Editing an antibody Fv against a Dps-family protein from Nonomuraea

The binder covers a mostly helical surface of a DNA-binding ferritin-like protein (Dps family) from Nonomuraea, where a hydrophobic patch lies among acidic side chains. All structures and binding effects here are computed rather than measured, and may be mistaken.

Target sequence: MSIRDIIEGKRQWRAHVARVKALPPDYEIVYKEIQRYFFKVGPVGLSDGSLLTGILDFFEEGVAAGKGVLELIGDDVAAFADDLIKDSPTYAELYQESISGKPGTAQK

Starting Fv, heavy and light variable domains: VH: QVQLVQSGAEVKKPGSSVKVSCKASGGSSSGVVYSWVRQAPGQGLEWMGGIIARYGLANYAQKFQGRVTITADESTSTAYMELSSLRSEDTAVYYCARRPYFYSYSDYYRPVWGQGTLVTVSS VL: AIRMTQSPSSVSASVGDRVTITCRASQGNSNRLAWYQQKPGRAPKLLISTASTLQSGVPSRFSGGGSGRGFTLTISSLQLEDFATYYCQQFLRFSGTFGQGTKVEIK

Predicted complex (target, then binder):
Amino acid sequence: MSIRDIIEGKRQWRAHVARVKALPPDYEIVYKEIQRYFFKVGPVGLSDGSLLTGILDFFEEGVAAGKGVLELIGDDVAAFADDLIKDSPTYAELYQESISGKPGTAQK
Amino acid sequence: QVQLVQSGAEVKKPGSSVKVSCKASGGSSSGVVYSWVRQAPGQGLEWMGGIIARYGLANYAQKFQGRVTITADESTSTAYMELSSLRSEDTAVYYCARRPYFYSYSDYYRPVWGQGTLVTVSS
Amino acid sequence: AIRMTQSPSSVSASVGDRVTITCRASQGNSNRLAWYQQKPGRAPKLLISTASTLQSGVPSRFSGGGSGRGFTLTISSLQLEDFATYYCQQFLRFSGTFGQGTKVEIK
């Protein structure tokens, strides 16, 4: 890991944050709610940045189309967020499977 | 495994419109993007536009703005492209392509293409 | 809108040659770049996604590189079946702009 790699990573993060701050207030509030939710859940797609970047791209398209955030995603923000990750495992789930040796051992 | 089947070839007169369908079978019901790409004889691939089916959010190449309308019906898993005011230079094979809009862990970017629909515009 | 400039327009090459095709975006696309192979009368075939991710079933002689605005497709040792037209595509924000294509022909 070079100093050049560290500087580029910091620049990319700052650019991402600037895009979030440029969103209309309703979009920014919802984006941050979804981001906080994903950091708690830990979906595997979070680590490569594609999930958050995809949401930001989608929100920016909704803004360009003149839509309010709830007009775009519906009024159930949690349902929207869950739909985005429904096919993704979480880091906690992958860890449990790796130490248990038997996937699906928990029954209701 | 998603498969896309497009409607059959059409012969059209200048000034008319064409509507091509693209039906998906299999695959997830999560938000998807349908894209329309055409290729005139001996020419390259030309992106026309796309739609995020679940949200009805469409984006069009500037060249086709005002002449193309892309729609989707999630209940039938079908996308449509309608091109109006047809001219002879609109003669091409029209492809649809479909991908997940949001990237999952295992399916980052993997579009599926339809078989293509030949539209011939002749006097 | 992101413009994609692809070069060269054509390459005349022999079996075994190394071929490099370049694609430049008018602005950064967060590595949302794909490479396709197309043979006459067929739909495009995806080779590389996200600038460098080789697709299942694609020979390892194909590789993708680059970042930011400049991207490459390399065929390390050209085979007879590799004579085709190659396209880059950016897919940022669900747009899908293509480069103009590179025809790889037998010398």
């Amino acid at each position: 890991m070079s100093i050049r790699d560290i500087i580029e990573g910091k620049r990319q993060w700052r650019a991402h944050v600037a895009r979030v701050k440029a969103l209309p207030p309703d979009y920014e509030i919802v984006y941050k709610e979804i981001q906080r939710y994903f950091f708690k859940v830990g979906p595997v797609g979070l680590s490569d940045g594609s999930l958050l970047t995809g949401i930001l791209d989608f929100f920016e398209e909704g803004v360009a189309a003149g839509k309010g955030v709830l007009e775009l995603i519906g009024d159930d923000v949690a349902a929207f967020a869950d739909d985005l990750i429904k096919d993704s495992p979480t880091y906690a789930e992958l860890y449990q499977e790796s130490i248990s040796g038997k996937p699906g051992t928990a029954q209701k | 495994q998603v498969q896309l089947v497009q409607s059959g070839a059409e012969v059209k007169k200048p000034g008319s419109s064409v509507k091509v369908s693209c039906k998906a079978s299999g695959g997830s019901s999560s938000g998807v993007v349908y894209s329309w790409v055409r290729q005139a004889p001996g020419q390259g691939l030309e992106w026309m536009g796309g739609i995020i089916a679940r949200y009805g959010l469409a984006n069009y190449a500037q060249k086709f703005q005002g002449r193309v309308t892309i729609t989707a019906d999630e209940s039938t898993s079908t996308a449509y492209m309608e091109l109006s005011s047809l001219r002879s230079e609109d003669t091409a094979v029209y492809y649809c392509a479909r991908r997940p809009y949001f990237y999952s862990y295992s399916d980052y970017y993997r579009p599926v293409w339809g078989q293509g629909t030949l539209v011939t515009v002749s006097s | 809108a992101i413009r994609m400039t692809q070069s060269p327009s054509s390459v005349s090459a022999s079996v075994g040659d190394r071929v490099t095709i370049t694609c430049r975006a008018s602005q950064g696309n967060s590595n949302r770049l794909a490479w396709y192979q197309q043979k006459p009368g067929r739909a495009p075939k995806l080779l590389i996604s996200t600038a460098s991710t080789l697709q299942s079933g694609v020979p390892s002689r194909f590789s993708g590189g680059g970042s930011g605005r400049g991207f490459t497709l390399t065929i390390s040792s050209l085979q007879l079946e590799d004579f085709a037209t190659y396209y880059c595509q950016q897919f940022l924000r669900f747009s899908g702009t293509f480069g103009q294509g590179t025809k790889v022909e037998i010398k």

Numbering runs sequentially along each chain, without an antibody numbering scheme. Binder residues are marked heavy or light, and unmarked residues belong to the target.

In the starting model, Phe58 is surrounded by heavy Ile52, Tyr55 and Leu57 of CDR-H2 and heavy Tyr101 and Phe102 of CDR-H3. Nearby, heavy Arg54 forms a salt bridge with Asp83, and light Arg93 forms one with Glu60. Each variant is built on and compared with the best design so far, called the template.

Variant 1. Heavy Y55D with light L92F is predicted to weaken binding greatly. Heavy Tyr55 rests against Phe58 and Phe80 in the template, while light Leu92 has no stable contact. The variant cannot be placed reliably on the target. A small charged side chain is a poor match for two aromatic rings, which may be the cause, though the light edit could contribute. The template is unchanged.

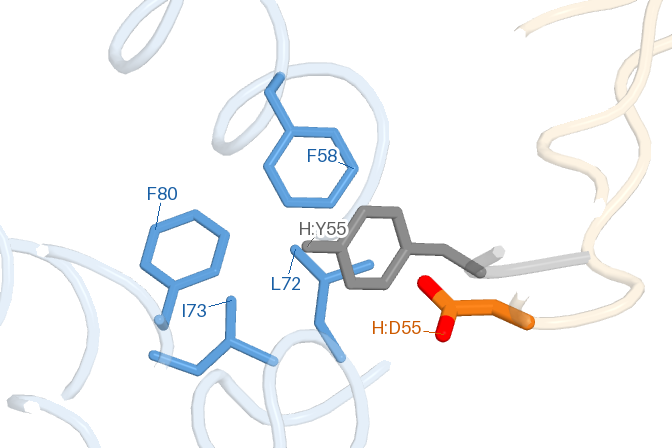
Heavy Y55D overlaid on the earlier pose near Phe58, Leu72, Ile73 and Phe80, with the old side chain gray, the new one orange and target residues blue. These views use one predicted model apiece and draw its polar contacts as dashes; only those that persist from model to model count as bonds in the text.

Variant 2. Heavy R99Y is predicted to be beneficial. Neither side chain at this CDR-H3 position makes lasting contact with the target. Elsewhere, heavy Ser30 gains packing against Asp83 and a hydrogen bond to its backbone. The effect is presumably indirect, perhaps through the way the loops settle. This variant becomes the template.

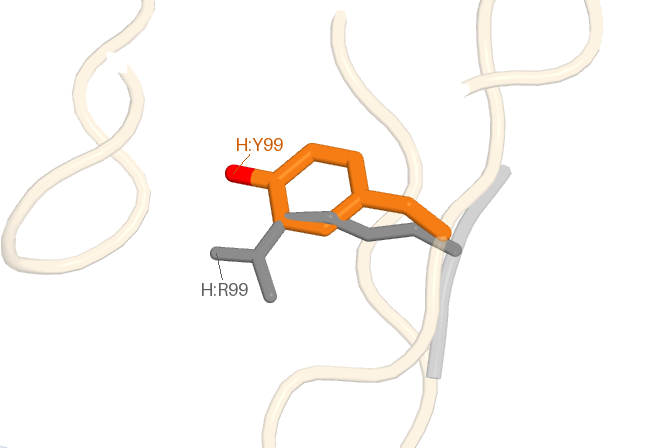
Heavy R99Y, with no target residue near enough to draw.

Variant 3. For heavy Y55F, the predicted effect is strongly negative. The edit removes only the hydroxyl from the ring that lies on Phe58 and Phe80, yet no reliable pose emerges. The contacts do not explain this, since the tyrosine shows no hydrogen bond to the target. Aromatic character alone appears insufficient, and the tyrosine stays.

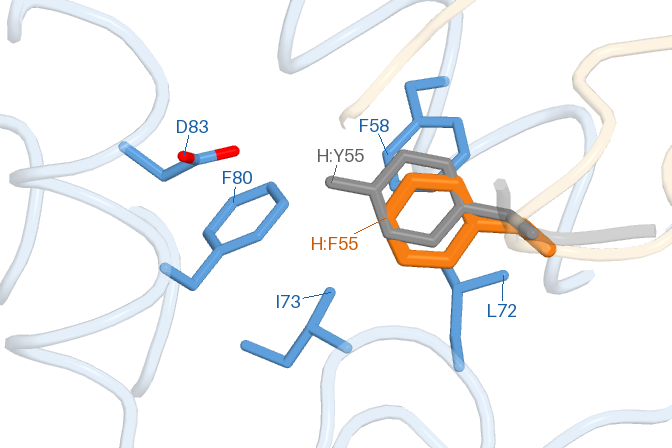
Heavy Y55F beside Phe58, Leu72, Ile73, Phe80 and Asp83.

Variant 4. Heavy Y103Q with heavy Y105P is predicted to be neutral. Heavy Tyr103 packs against Ser50, which the glutamine only grazes. Heavy Tyr105 lies against Val44 and Pro89, whereas the proline meets Asp48. This part of CDR-H3 seems adaptable in the current template, although opposing effects could cancel. Neither edit is kept.

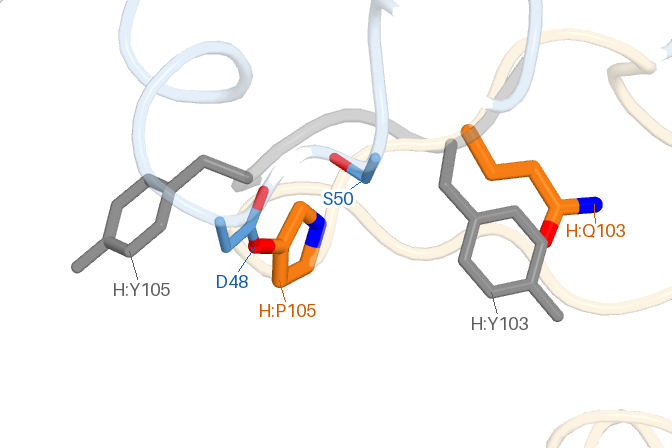
Heavy Y105P and Y103Q near Asp48 and Ser50, with the old binder overlaid on the new pose.

Variant 5. The pair heavy I52L and heavy R54S is predicted to be harmful. Leucine keeps the isoleucine's contact with Phe58. Serine, short and uncharged, loses the arginine's salt bridge to Asp83, and heavy Ser30 also lets go of Asp83. These losses seem to outweigh any relief from removing a positive charge near Lys86, but the two edits are not separated. The template stands.

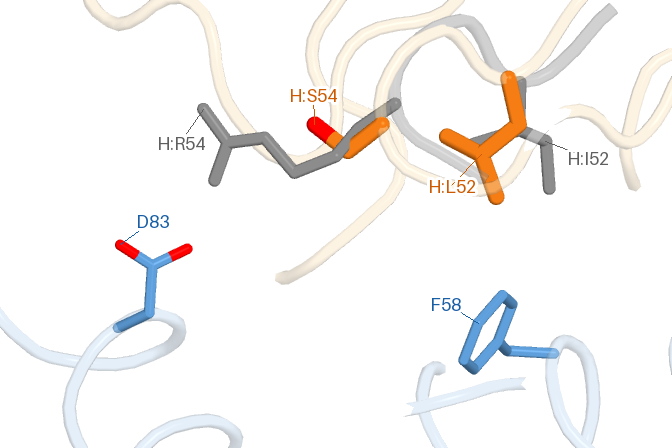
Heavy I52L and R54S with Phe58 and Asp83.

Variant 6. Light R93F is predicted to weaken binding. The CDR-L3 arginine lies against Asp57 and forms salt bridges with Glu60 and Glu61, despite the like charge of nearby Arg19. Phenylalanine instead packs against Phe58 and hydrogen-bonds to Glu61 through its backbone, and the pose shifts. Light Leu92 and Phe94 gain contacts, but heavy Tyr55 leaves Phe58, heavy Leu57 leaves Glu61 and heavy Ser30 loses its packing on Asp83. The new contacts apparently cannot replace charge pairing and the earlier fit, so the arginine is retained.

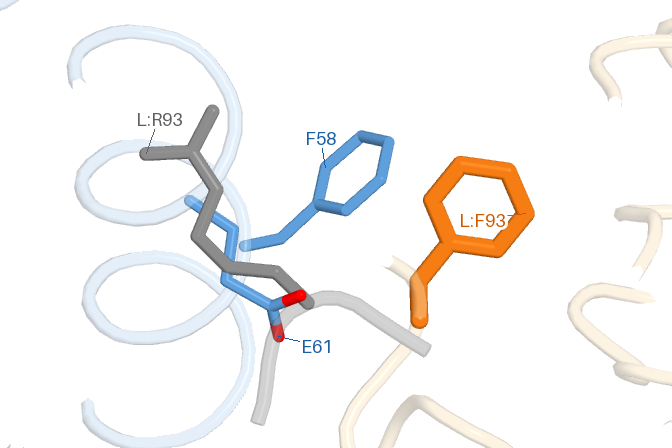
Light R93F near Phe58 and Glu61, with the old binder overlaid on the new pose.

Variant 7. Heavy S29F with heavy Y108Q is predicted to be tolerated, with no real gain. Heavy Ser29 in CDR-H1 only brushes Asp87, and the larger phenylalanine finds no stable partner. Heavy position 108 has no persistent contact before or after. Little changes at the interface, and the template remains.

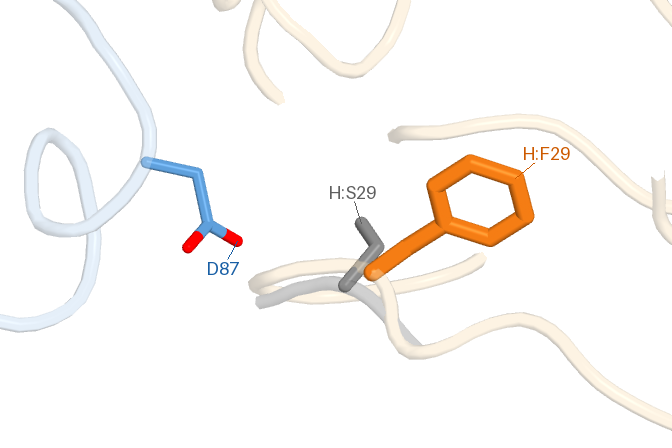
Heavy S29F near Asp87.

Variant 8. Heavy A58T with heavy Y108R is predicted to be advantageous. Neither position, in CDR-H2 and CDR-H3 respectively, holds a stable target contact before or after, and heavy Ser30 loses its packing against Asp83. The contacts therefore do not account for the gain. Extra positive charge might suit this acidic surface, but neither edit is tested alone. Both enter the template.

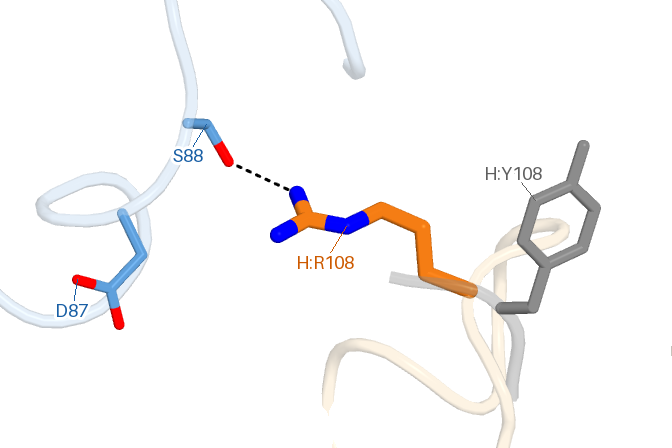
Heavy Y108R near Asp87 and Ser88.

Variant 9. With heavy I52F and heavy R54E, the predicted effect is negative. Phenylalanine still contacts Phe58, as isoleucine does. Glutamate replaces the salt bridge to Asp83 with two negative charges close together, and light Arg93 loses its bridge to Glu61. Repulsion is a plausible cause, though the bulkier ring may share responsibility. Both edits are dropped.

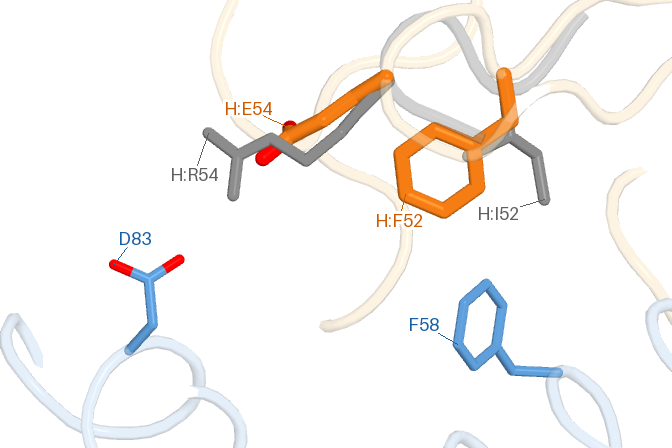
Heavy I52F and R54E with Phe58 and Asp83.

Variant 10. Heavy S30Y with light R93Y is predicted to be severely damaging. Heavy Ser30 makes only glancing contact with Asp83 and Lys86, and its replacement packs against Lys86. Light Tyr93 lies on Asp57 and Glu61 but cannot reproduce the arginine's salt bridges to Asp57, Glu60 and Glu61. Together with variant 6, this suggests that the acidic cluster prefers a positive charge to a ring, although the heavy edit may add to the loss. The template is kept.

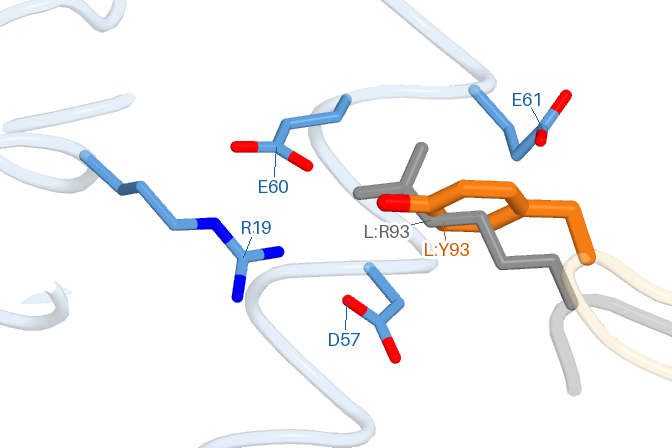
Light R93Y among Arg19, Asp57, Glu60 and Glu61.

Variant 11. Heavy Y103Q with light F94L is predicted to strengthen binding. Heavy Tyr103 has no firm contact in this template, and the glutamine just reaches Asp87. Light Leu94 gives up the phenylalanine's packing against Glu61, while heavy Tyr101 loses its hydrogen bond to the Phe58 backbone. These changes offer no clear reason for the improvement. Heavy Y103Q also appears in the neutral variant 4, with another partner and template, so neither edit can be singled out. Both are carried forward.

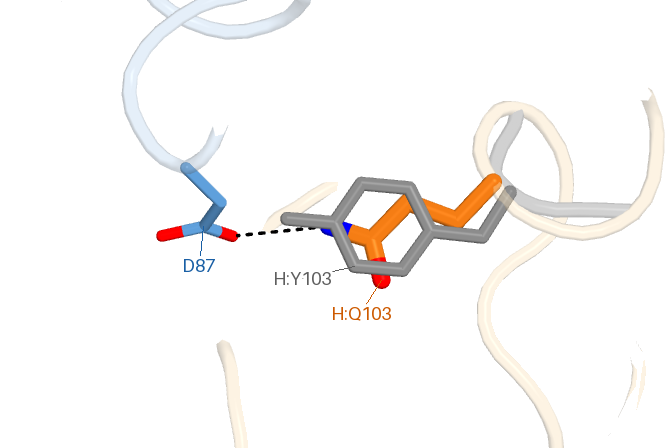
Heavy Y103Q near Asp87.

Variant 12. Heavy A53P is predicted to be harmless but no improvement. Neither residue at this CDR-H2 position engages the target. Heavy Tyr105 trades packing against Ser50 for a backbone hydrogen bond to it, and heavy Arg108 gains a hydrogen bond to the Asp87 backbone. The loop seems to accommodate the more rigid proline, but the template keeps alanine.

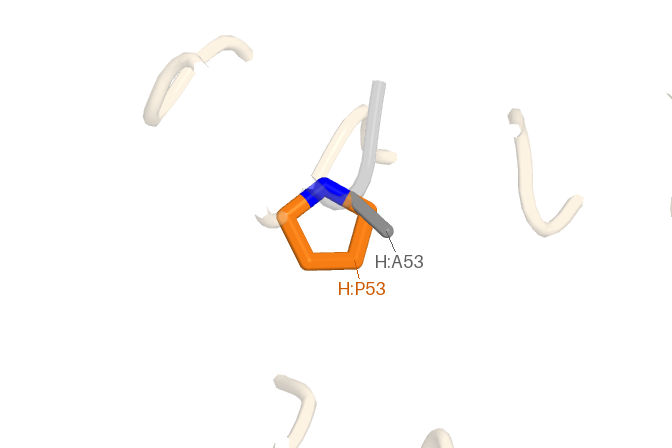
Heavy A53P, with no target residue within drawing range.

Variant 13. Heavy S29N with heavy Y101I is predicted to be highly deleterious. In the template, heavy Ser29 skims Lys86 and heavy Tyr101 packs against Phe58. The variant yields no dependable pose. Replacing a flat ring beside Phe58 with a branched aliphatic side chain is the likelier cause, since heavy position 29 accepts phenylalanine in variant 7, but this remains an inference. Neither edit is adopted.

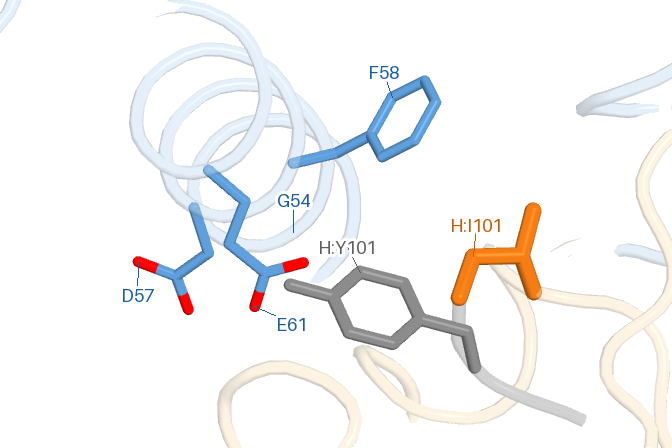
Heavy Y101I beside Gly54, Asp57, Phe58 and Glu61.

Variant 14. The predicted effect of heavy R54K is neutral. Lysine preserves the salt bridge to Asp83, and the arginine's close approach to Lys86 disappears. Read alongside variants 5 and 9, this suggests that a long, positively charged side chain matters more here than arginine itself. The template is unchanged.

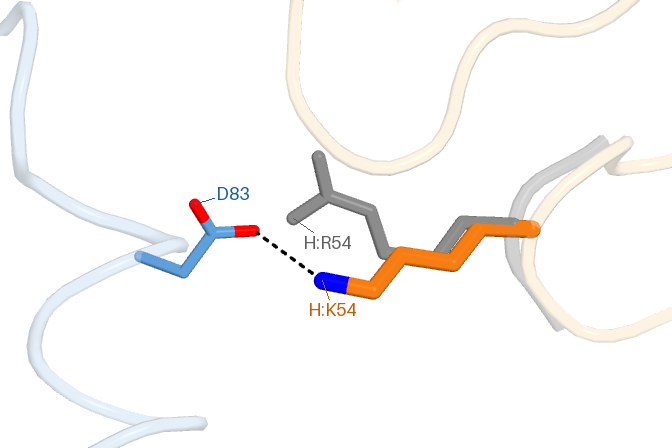
Heavy R54K with Asp83.

Variant 15. Heavy Y105T is predicted to be harmful. In this template, heavy Tyr105 lies along Ser50, Thr53, Gly54 and Asp57 and hydrogen-bonds to Asp57. Threonine, probably too short, keeps none of these contacts. Heavy Tyr101 gains packing against Asp57, but light Arg93 loses its salt bridge there. The tolerance of proline in variant 4 may reflect the tyrosine's different contacts in that earlier template. Tyrosine is retained.

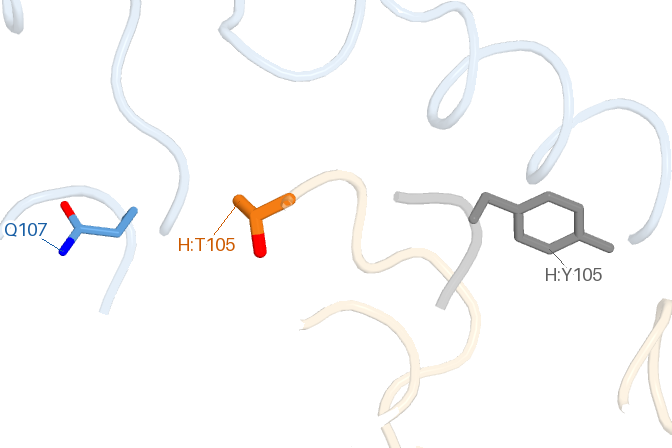
Heavy Y105T with the target's Gln107, the old binder overlaid on the new pose.

Variant 16. Heavy Y55W is predicted to weaken binding. Tryptophan keeps the tyrosine's contacts with Phe58 and Phe80 but exchanges Leu72 for Leu84. Heavy Leu57 loses Lys67, while heavy Tyr105 gains a backbone hydrogen bond to Ser50. The larger ring may fit the patch less well. Since aspartate and phenylalanine variants also fare poorly, the position seems to call for tyrosine specifically, and the edit is dropped.

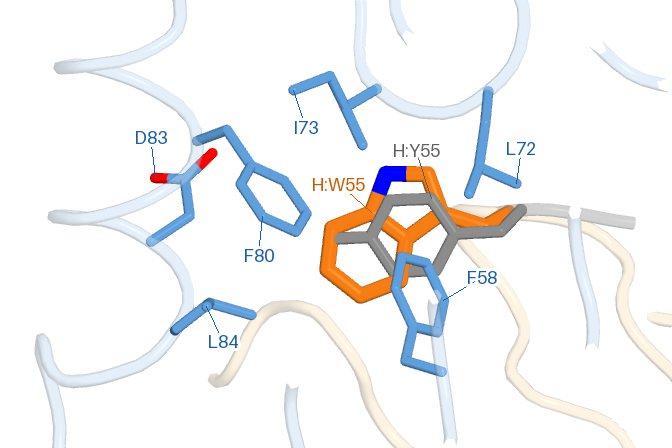
Heavy Y55W among Phe58, Leu72, Ile73, Phe80, Asp83 and Leu84.

The best design overall is variant 11, carrying heavy A58T, R99Y, Y103Q and Y108R and light F94L. It is predicted to bind far better than the start, with moderate confidence in the modelled interface.

Final sequence: VH: QVQLVQSGAEVKKPGSSVKVSCKASGGSSSGVVYSWVRQAPGQGLEWMGGIIARYGLTNYAQKFQGRVTITADESTSTAYMELSSLRSEDTAVYYCARYPYFQSYSDRYRPVWGQGTLVTVSS VL: AIRMTQSPSSVSASVGDRVTITCRASQGNSNRLAWYQQKPGRAPKLLISTASTLQSGVPSRFSGGGSGRGFTLTISSLQLEDFATYYCQQFLRLSGTFGQGTKVEIK

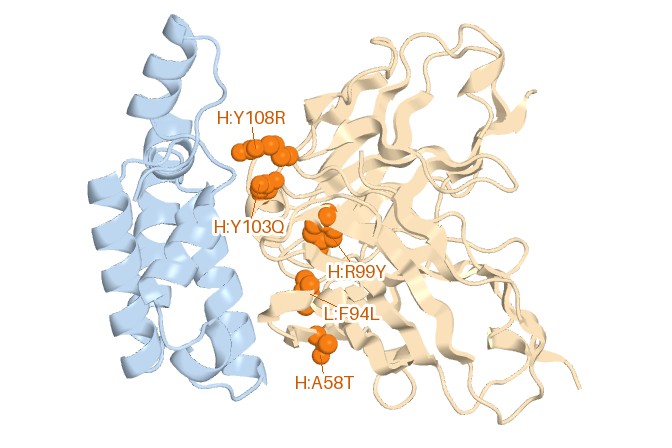
The final complex, with the target pale blue, the binder pale orange and side chains that differ from the start as orange spheres.

The predictions favor a binder that encloses Phe58 and its hydrophobic neighbors, with tyrosine at heavy 55 and, less certainly, at heavy 101. Heavy Ile52, Leu57 and Phe102 complete this nonpolar cover, though none is tested alone. Positive side chains suit the acidic flanks: arginine or lysine at heavy 54 for Asp83, and arginine at light 93 for Asp57 and Glu60. In the final pose, heavy 105 favors a tyrosine that can lie along the helix and hydrogen-bond to Asp57.

The predictions argue against replacing heavy Tyr55 even with another aromatic residue, removing or reversing either positive charge, or shortening heavy Tyr105 to threonine. The predicted gains come from edits that leave these anchors in place and change positions with little or no direct contact in the final model.